Target, a DUF6924 domain-containing protein from Malassezia: MPVSLWVWDAGVDRATLQKRIEDSDYVHELVSGEEDSVEASITELIQPVPTEAGLPTTVAAAETYVQQNDKKWSPRVLVVADERTAKGDGTVLVVEVKTHNTLRVVPGSLLELVARVDAEQTSLQQFRELCGSDVYDAGQ

Starting design, an 80-residue minibinder: MKTIEEFLELFKISEEKLEKIIAYEAKFFGVDEETLLSIAREYFKENPEEVYEKLSEYISANIGLVFIIGSLASEAKKNQ

Here is the predicted structure of the unmutated complex.
């Protein structure tokens, strides 16, 4: 089940965010074949939640939603694009559902991080311990 | 019984891709590449049904292979 991407600020340029997420060594070197569509590989790992009335607008509600809809979405990790994404440093918020831990992540480092947390290979806390700041960036 | 090479052939994954995945995952978790490859060879031999299922789960079998190798590397790190 793909990881859910929640876009909660209207200022987020979804196409630009998607392109930044796609621009990762993890995707280009490992998960995609030479002739495979990068977009198709990304879609198997993370998908934006379609905009609909009545959907969660808080982290706690989104955590509950994915646990209740685990045939559609990963119940273990979710991602939020918010005002900081649109008007700040461009980072997204990753949420580890069971622990309620969160971490800011640059879009280019997002897929590797969520894949490893979702697969329970690495906890969000372990990624936090790799940060020199409040933002995870594998390129640093 | 299937070897890791037979699975690569079946799922059209190159030996070069396997080498890249091993190197990347070994570096990320801080484990030895040759040790990780040996663990992977044993895992494929001992768990062929699970390997087949994981490599079939995604349209790109590369994704399944990355997850298998990453989980083995993570486990190897815990046992150090």
């Amino acid at each position: 089940m793909p990881v859910s991407l929640w876009v909660w600020d209207a200022g987020v340029d979804r196409a630009t965010l998607q392109k930044r997420i796609e621009d990762s060594d993890y995707v280009h070197e490992l998960v995609s074949g030479e002739e495979d569509s990068v977009e198709a590989s990304i879609t198997e790992l993370i998908q934006p939640v379609p905009t609909e009335a009545g959907l969660p607008t808080t982290v706690a509600a989104a955590e509950t939603y994915v646990q209740q809809n685990d045939k559609k979405w990963s119940p273990r990790v979710l991602v939020v694009a918010d005002e900081r994404t649109a008007k700040g440093d461009g980072t997204v918020l990753v949420v580890e559902v069971k622990t309620h831990n969160t971490l800011r992540v640059v879009p280019g480092s997002l897929l590797e991080l969520v894949a490893r947390v979702d697969a329970e290979q690495t906890s969000l806390q372990q990624f936090r311990e790799l940060c020199g700041s409040d933002v995870y960036d594998a390129g640093q | 019984m299937k070897t890791i090479e037979e699975f690569l052939e079946l799922f059209k994954i190159s030996e070069e891709k396997l080498e890249k995945i091993i190197a990347y995952e070994a570096k990320f978790f801080g484990v030895d590449e040759e040790t990780l490859l040996s663990i992977a060879r044993e895992y494929f031999k001992e768990n062929p049904e699970e390997v087949y299922e994981k490599l079939s789960e995604y349209i790109s079998a590369n994704i399944g292979l990355v997850f298998i190798i990453g989980s083995l590397a993570s486990e190897a790190k815990k046992n150090q």

The target site includes a helical stretch with Tyr26, Leu30 and Val31, a loop leading to Ser41, Glu44 and Leu45, and a patch around Glu112, Arg116, Gln121 and Phe127. The binder faces it mainly with its second and fifth helices and the loop before the fifth. All structures and binding outcomes here are computer predictions, not measurements. Each step changes binder residues in the parent sequence, the best design so far.

## Step 1

Q: Binder loop residue Tyr58 packs on target Glu44. Phe67, in the fifth helix, lies against target Leu45, Ala115 and Ala119, with a backbone hydrogen bond to Gln121. What does Y58S + F67I do?

A: The predicted effect is positive, and this becomes the parent sequence. Ser58 hydrogen-bonds to Glu44, Ile67 keeps only the backbone bond, and binder Ser60 gains a bond to target Ser41. A small hydroxyl may suit the acidic Glu44 better than a ring, though either change could be responsible.

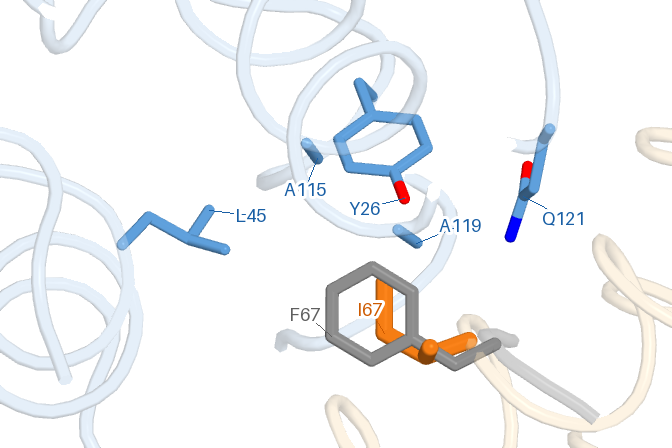
F67I near target Leu45, Ala115, Ala119 and Gln121, with the old side chain gray, the new one orange and target residues blue. Only one of the repeated predictions is pictured each time, with dashes for its possible hydrogen bonds; a bond that most other predictions lack is treated as absent in the text.

## Step 2

Q: Binder Lys12, in a loop, touches target Glu35, while Ile63, in the fifth helix, rests on target Val31, Ser41 and Leu45. How does K12M + I63A fare?

A: Predicted affinity is much lower. Met12 makes no lasting contact, and Ala63 only grazes Val31 and Glu44. Alanine is probably too short to fill this largely hydrophobic spot, although losing the lysine may also matter.

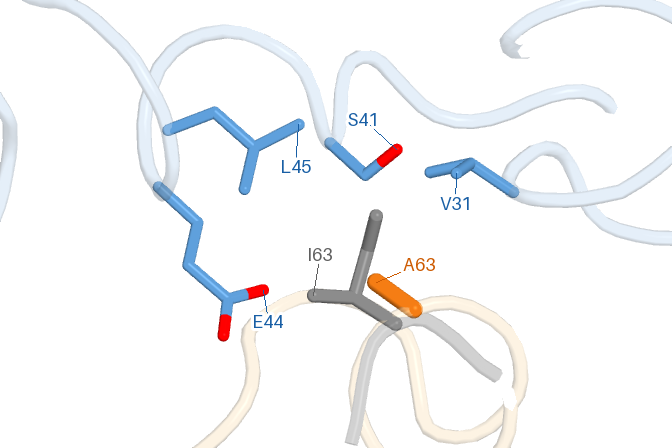
I63A with target Val31, Ser41, Glu44 and Leu45.

## Step 3

Q: In the binder's second helix, Lys20 skims target Glu29 and Leu30. Tyr24 packs on target Tyr26, Leu30 and Glu112 and hydrogen-bonds to Glu112. What follows from K20F + Y24Q?

A: The variant is predicted to bind worse. Phe20 settles against Glu29 and Leu30, but Gln24 merely brushes Tyr26. The added packing apparently cannot replace the tyrosine's ring and hydroxyl.

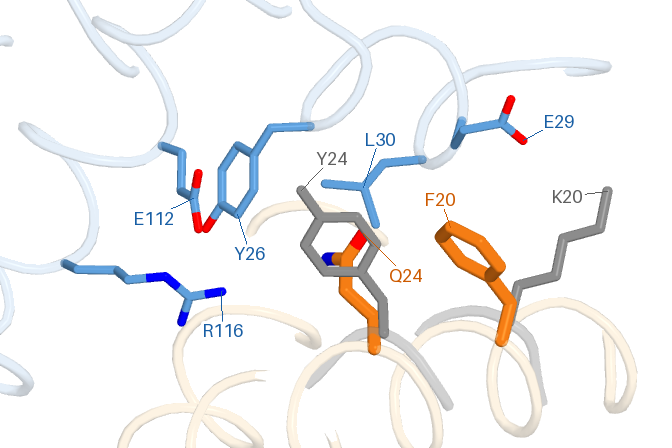
Y24Q and K20F with target Tyr26, Glu29, Leu30 and Glu112.

## Step 4

Q: Binder Phe28, in the second helix, lies against target Glu112, Arg116 and Phe127, and Ser58 bonds to target Glu44. What is the effect of F28Q + S58R?

A: It is a predicted loss. Gln28 reaches only Arg116, and Arg58 touches Glu44 without forming a salt bridge. Removing an aromatic ring from beside Phe127 and removing the serine's bond are both plausible costs.

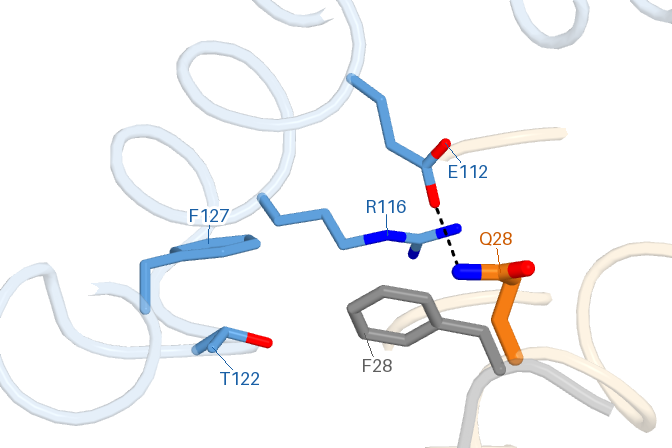
F28Q with target Glu112, Arg116 and Phe127.

## Step 5

Q: Binder loop residue Ile59 touches target Ala40 and Glu44, bonding to the latter through its backbone. Ile63 sits on target Val31, Ser41 and Leu45, and Ser71 bonds to target Gln121. What about I59P + I63T + S71A?

A: The set is predicted to be strongly deleterious. Pro59 packs on Glu44 and Leu45 but has no backbone NH to donate. Thr63 retains only Val31, and Ala71 lacks a hydroxyl for Gln121. Lost bonds and thinner packing probably add up.

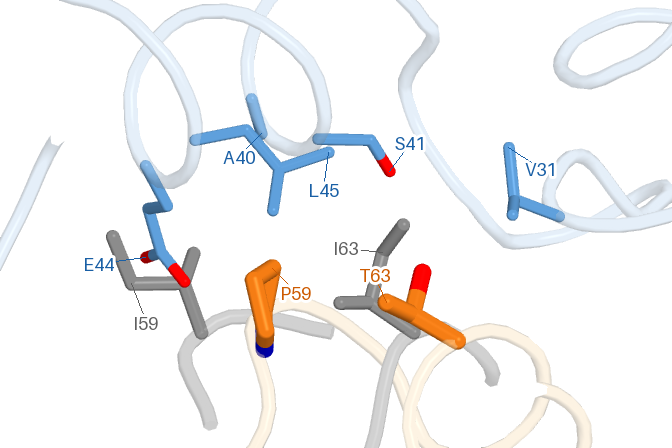
I63T and I59P with target Val31, Ala40, Ser41, Glu44 and Leu45.

## Step 6

Q: Binder Phe29, in the second helix, grazes target Arg116, Gln121 and Thr122. Ile59 contacts target Ala40 and Glu44, and Gly70, in the fifth helix, just reaches Gln121. What does F29T + I59N + G70S bring?

A: A large predicted loss results. Thr29 loses touch with the target, and Asn59 keeps the backbone bond without the packing. Ser70 bonds to Gln121 while binder Ser71 stops doing so, suggesting that the new bond only displaces an old one.

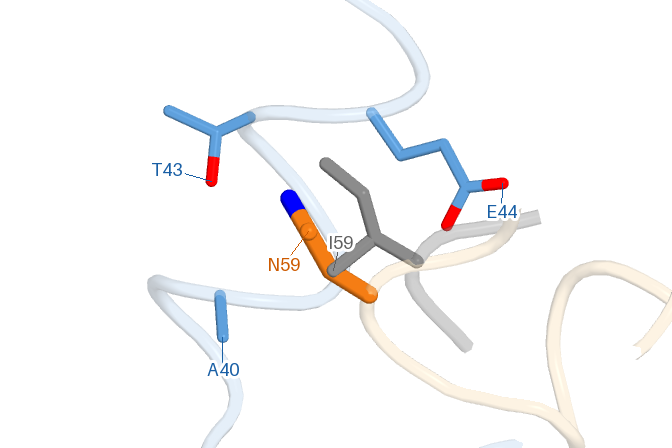
I59N with target Ala40, Thr43 and Glu44.

## Step 7

Q: Binder Phe28 packs on target Glu112, Arg116 and Phe127, Ile59 on target Ala40 and Glu44, and Ile67 has its backbone bond to target Gln121. How does F28L + I59R + I67A compare?

A: It is predicted to bind far worse. No reliable placement emerges, so contacts cannot explain the result. Smaller side chains at 28 and 67 might leave gaps.

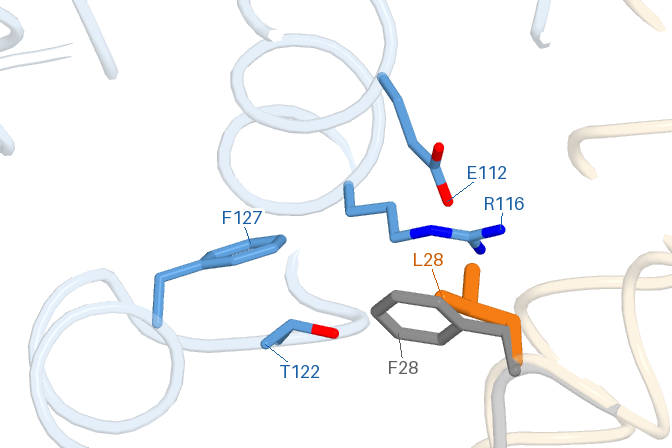
F28L laid onto the parent's pose, with target Glu112, Arg116 and Phe127.

## Step 8

Q: Binder Lys20 lightly touches target Glu29 and Leu30. Ile67 bonds to target Gln121, and Ser74, further along the fifth helix, packs on Gln121 and bonds to its backbone. What happens with K20Q + I67K + S74H?

A: The predicted effect is strongly negative. Gln20 stays peripheral, Lys67 barely reaches Glu44 and Gln121, and His74 only packs. The bonds to Gln121 disappear, including Ser71's. A charge at 67 probably sits poorly near target Leu45, Ala115 and Ala119.

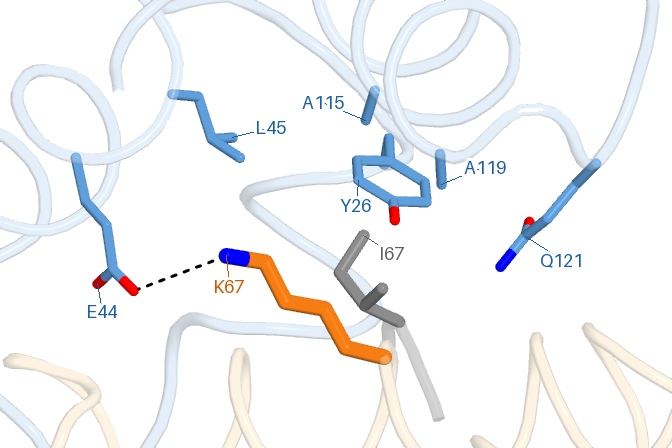
I67K with target Glu44, Leu45, Ala115, Ala119 and Gln121.

## Step 9

Q: Binder Glu25, in the second helix, forms a salt bridge with target Arg116, and Gly70 lies close to target Gln121. What is expected of E25Y + G70I?

A: Predicted affinity is far lower, and the binding arrangement is too uncertain to read. Tyrosine cannot supply the charge pair, and isoleucine may crowd the space glycine leaves, but neither explanation is tested alone.

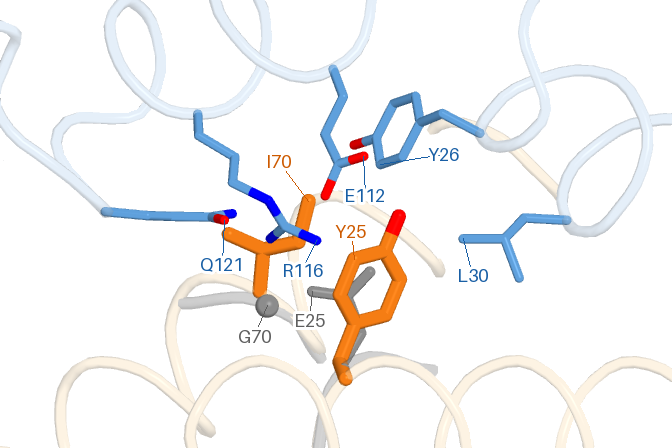
E25Y and G70I laid onto the parent's pose, with target Arg116 and Gln121.

## Step 10

Q: Binder Glu15, in the second helix, has no stable target contact. Ile59 touches target Ala40 and Glu44, and Ile63 target Val31, Ser41 and Leu45. What does E15P + I59K + I63L do?

A: The set is predicted to be beneficial and becomes the parent sequence. Pro15 stays off the target, Lys59 keeps the backbone bond and packing with Glu44, and Leu63 adds Glu44 to that position's partners. Binder Lys20 and Phe29 now pack on target Glu29 and Gln121 respectively, while Phe28 leaves Glu112. Leucine may fit more snugly and lysine may suit the acidic surroundings, but the credit cannot be divided.

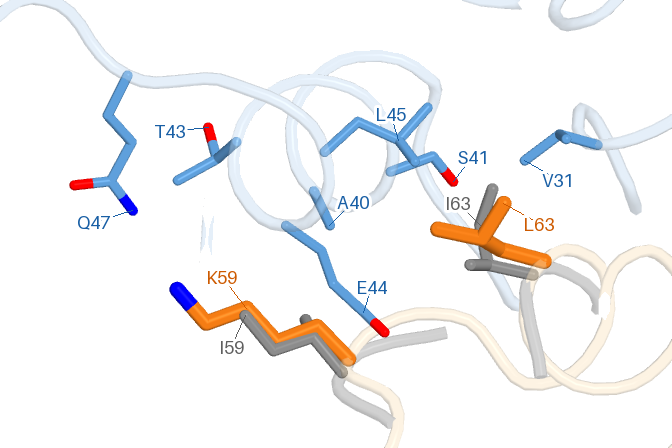
I63L and I59K with target Val31, Ser41, Glu44 and Leu45.

## Step 11

Q: Binder Tyr24 packs on target Tyr26, Leu30 and Glu112, with a hydrogen bond to Glu112, and Phe29 rests on target Gln121. How does Y24F + F29Y turn out?

A: Predicted affinity is lower. Tyr29 bonds to target Arg116, Gln121 and Thr122, yet Phe24 holds only Leu30. The hydroxyl seems more useful at 24, where it may anchor the ring.

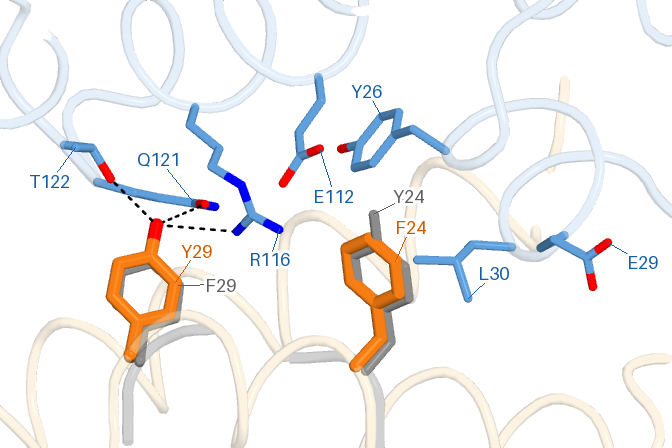
Y24F and F29Y with target Leu30, Glu112, Arg116, Gln121 and Thr122.

## Step 12

Q: Binder Lys17, in the second helix, bonds to the backbone of target Glu29, Leu30 and Ser32. Phe28 packs on target Arg116 and Phe127, and Asn62, in the fifth helix, bonds to target Val31 and Asp36. What comes of K17R + F28L + N62H?

A: The outcome is a large predicted loss, with no dependable pose to inspect. Leu28 is a suspect because it also appears in step 7, though the other changes may contribute.

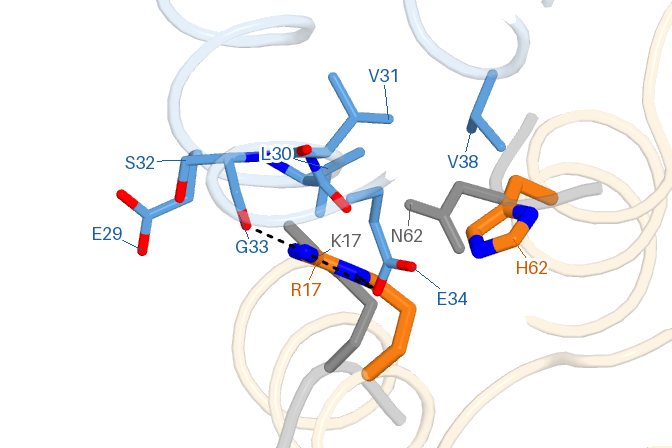
K17R and N62H with target Glu29, Leu30, Val31 and Ser32.

## Step 13

Q: Binder Lys12 touches target Glu35, Tyr24 spans target Tyr26, Leu30 and Glu112, and Lys59 holds target Glu44. What is the result of K12Q + Y24K + K59T?

A: The predicted effect is negative. Gln12 loses contact, while Thr59 keeps the backbone bond, adds another bond to Glu44 and touches target Ala40. Lys24 keeps Leu30 and forms a salt bridge with target Glu29, but abandons Tyr26 and Glu112. As in steps 3 and 11, tyrosine's reach appears hard to replace.

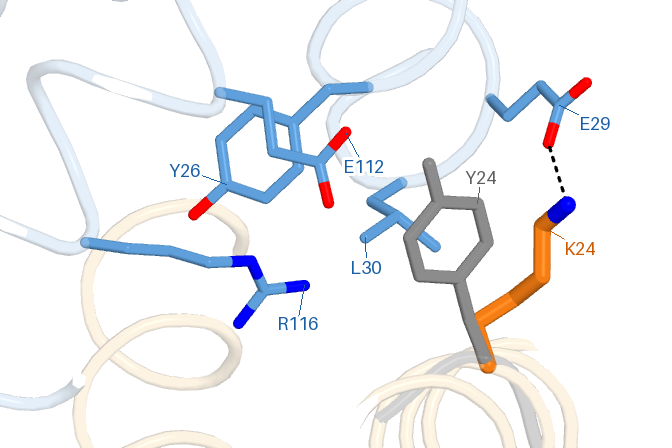
Y24K with target Tyr26, Glu29, Leu30 and Glu112.

## Step 14

Q: Binder Lys59 packs on target Glu44 and bonds to it through the backbone. Val66, in the fifth helix, sits on target Tyr26 and Leu30. How does K59P + V66I perform?

A: It is predicted to bind much worse. Ile66 additionally reaches target Val31, while binder Asn62 loses its hold there. Pro59 still touches Glu44 but forfeits the bond. That loss, shared with step 5, is a likely cause, as is crowding by Ile66.

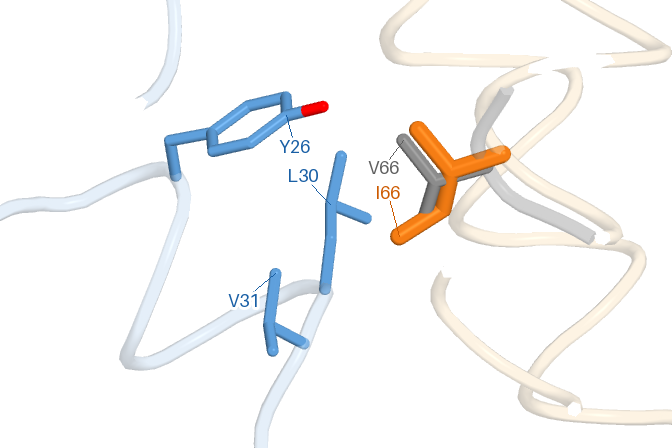
V66I with target Tyr26, Leu30 and Val31.

## Step 15

Q: Binder Glu6, in the first helix, has no regular target partner. Lys17 bonds to the backbone of target Glu29, Leu30 and Ser32, and Val66 touches target Tyr26 and Leu30. What does E6D + K17R + V66T do?

A: The set is predicted to be neutral, so the parent sequence stays. Asp6 remains off the target, and Arg17 and Thr66 reproduce the old contacts. Arginine can likewise donate to backbone carbonyls, and threonine resembles valine in shape. Arg17 thus looks an unlikely culprit in step 12.

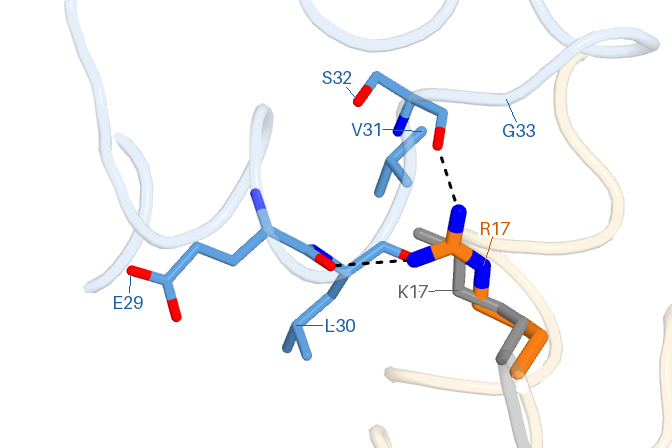
K17R with target Glu29, Leu30 and Ser32.

## Step 16

Q: Binder Phe28 packs on target Arg116 and Phe127, Phe29 packs on target Gln121, and Ile67 bonds to Gln121. What follows from F28W + F29W + I67V?

A: The combination is predicted to be deleterious. The changed positions keep their partners, and Trp29 adds target Thr122, so their contacts offer little explanation. Binder Lys17, Lys20 and Lys59 lose contacts elsewhere, perhaps because the larger rings nudge the binder.

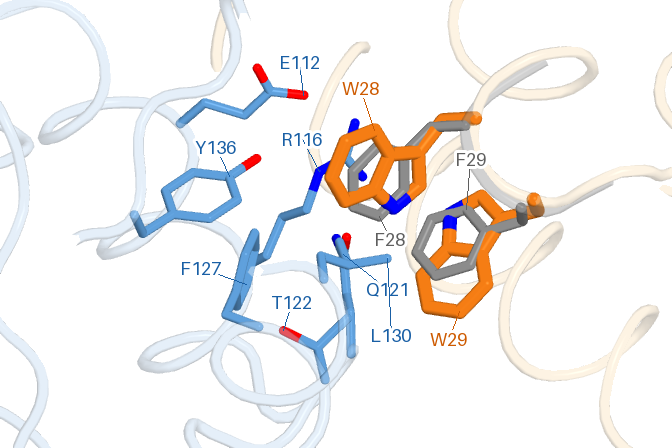
F28W and F29W with target Arg116, Gln121, Thr122 and Phe127.

## Step 17

Q: Binder Asn62 bonds to target Val31 and Asp36, Val66 rests on target Tyr26 and Leu30, and Ser74 bonds to the backbone of target Gln121. How does N62T + V66T + S74A fare?

A: Predicted affinity is about the same, and the parent sequence is kept. Thr62 packs on target Val31, Ser32 and Gly33, Thr66 adds Val31, and Ala74 still touches Gln121. Either the lost hydrogen bonds matter little or the new packing offsets them.

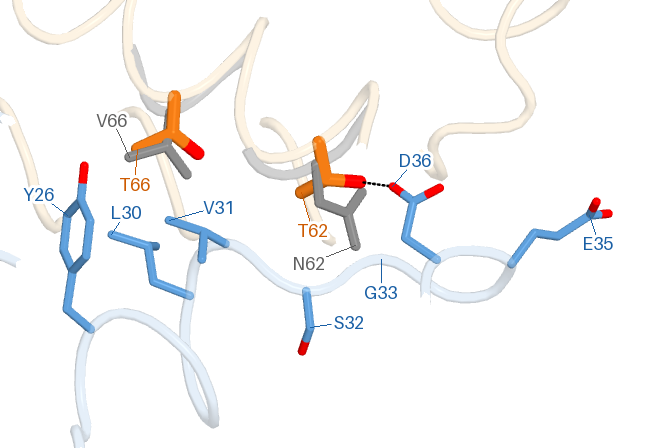
N62T and V66T with target Tyr26, Leu30, Val31, Ser32 and Gly33.

## Step 18

Q: Binder Lys17 packs on target Leu30 and bonds to the nearby backbone, while Phe28 lies on target Arg116 and Phe127. What is the effect of K17M + F28L?

A: The predicted effect is strongly negative, and the binder shifts position. Met17 keeps the Leu30 packing but cannot donate the hydrogen bonds. Leu28 only skims target Arg116, Leu130 and Tyr136, and binder Lys59 loses its backbone bond to target Glu44. Weakening both ends of this helix's contact probably lets it slip.

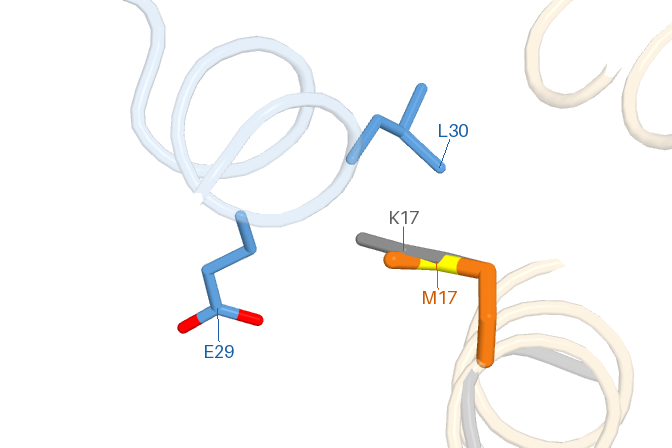
K17M with target Glu29 and Leu30, the parent binder laid onto the new pose.

## The best design

The step 10 design, carrying E15P + Y58S + I59K + I63L + F67I, is predicted to bind far better than the start, with a confidently modelled interface.

Final sequence: MKTIEEFLELFKISPEKLEKIIAYEAKFFGVDEETLLSIAREYFKENPEEVYEKLSESKSANLGLVIIIGSLASEAKKNQ

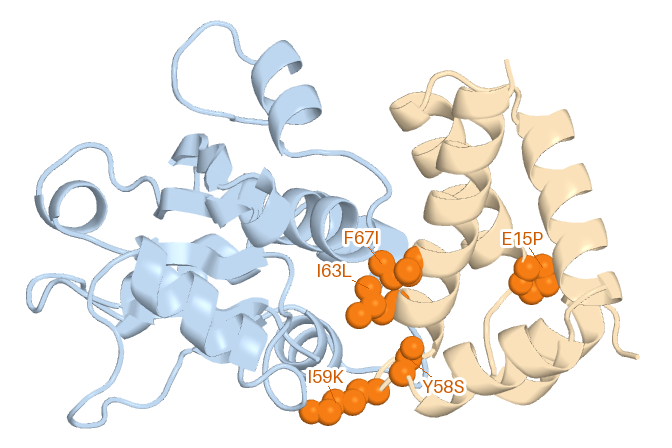
The whole final complex, with the target pale blue, the binder pale orange and side chains that differ from the start as orange spheres.

## What this target wants

Since changes always come in groups, preferences at single positions are inferences. In the binder's second helix, the predictions favor lysine or arginine at 17 for the target backbone around Leu30, tyrosine at 24 for target Tyr26, Leu30 and Glu112, glutamate at 25 for target Arg116, and phenylalanine at 28 against target Arg116 and Phe127.

Around target Glu44, they favor binder Ser58, a backbone NH at 59, where the best design has lysine, and leucine at 63, reaching target Val31 and Leu45. Valine or threonine suits 66. Near target Gln121, they favor binder Phe29, Ile67, Gly70 and Ser71, while 62 and 74 allow some variation.

The predictions argue against replacing Tyr24, leucine at 28, proline at 59, small residues at 63, lysine at 67 and anything larger than glycine at 70. New contacts gained at the cost of these established ones generally bring no predicted benefit.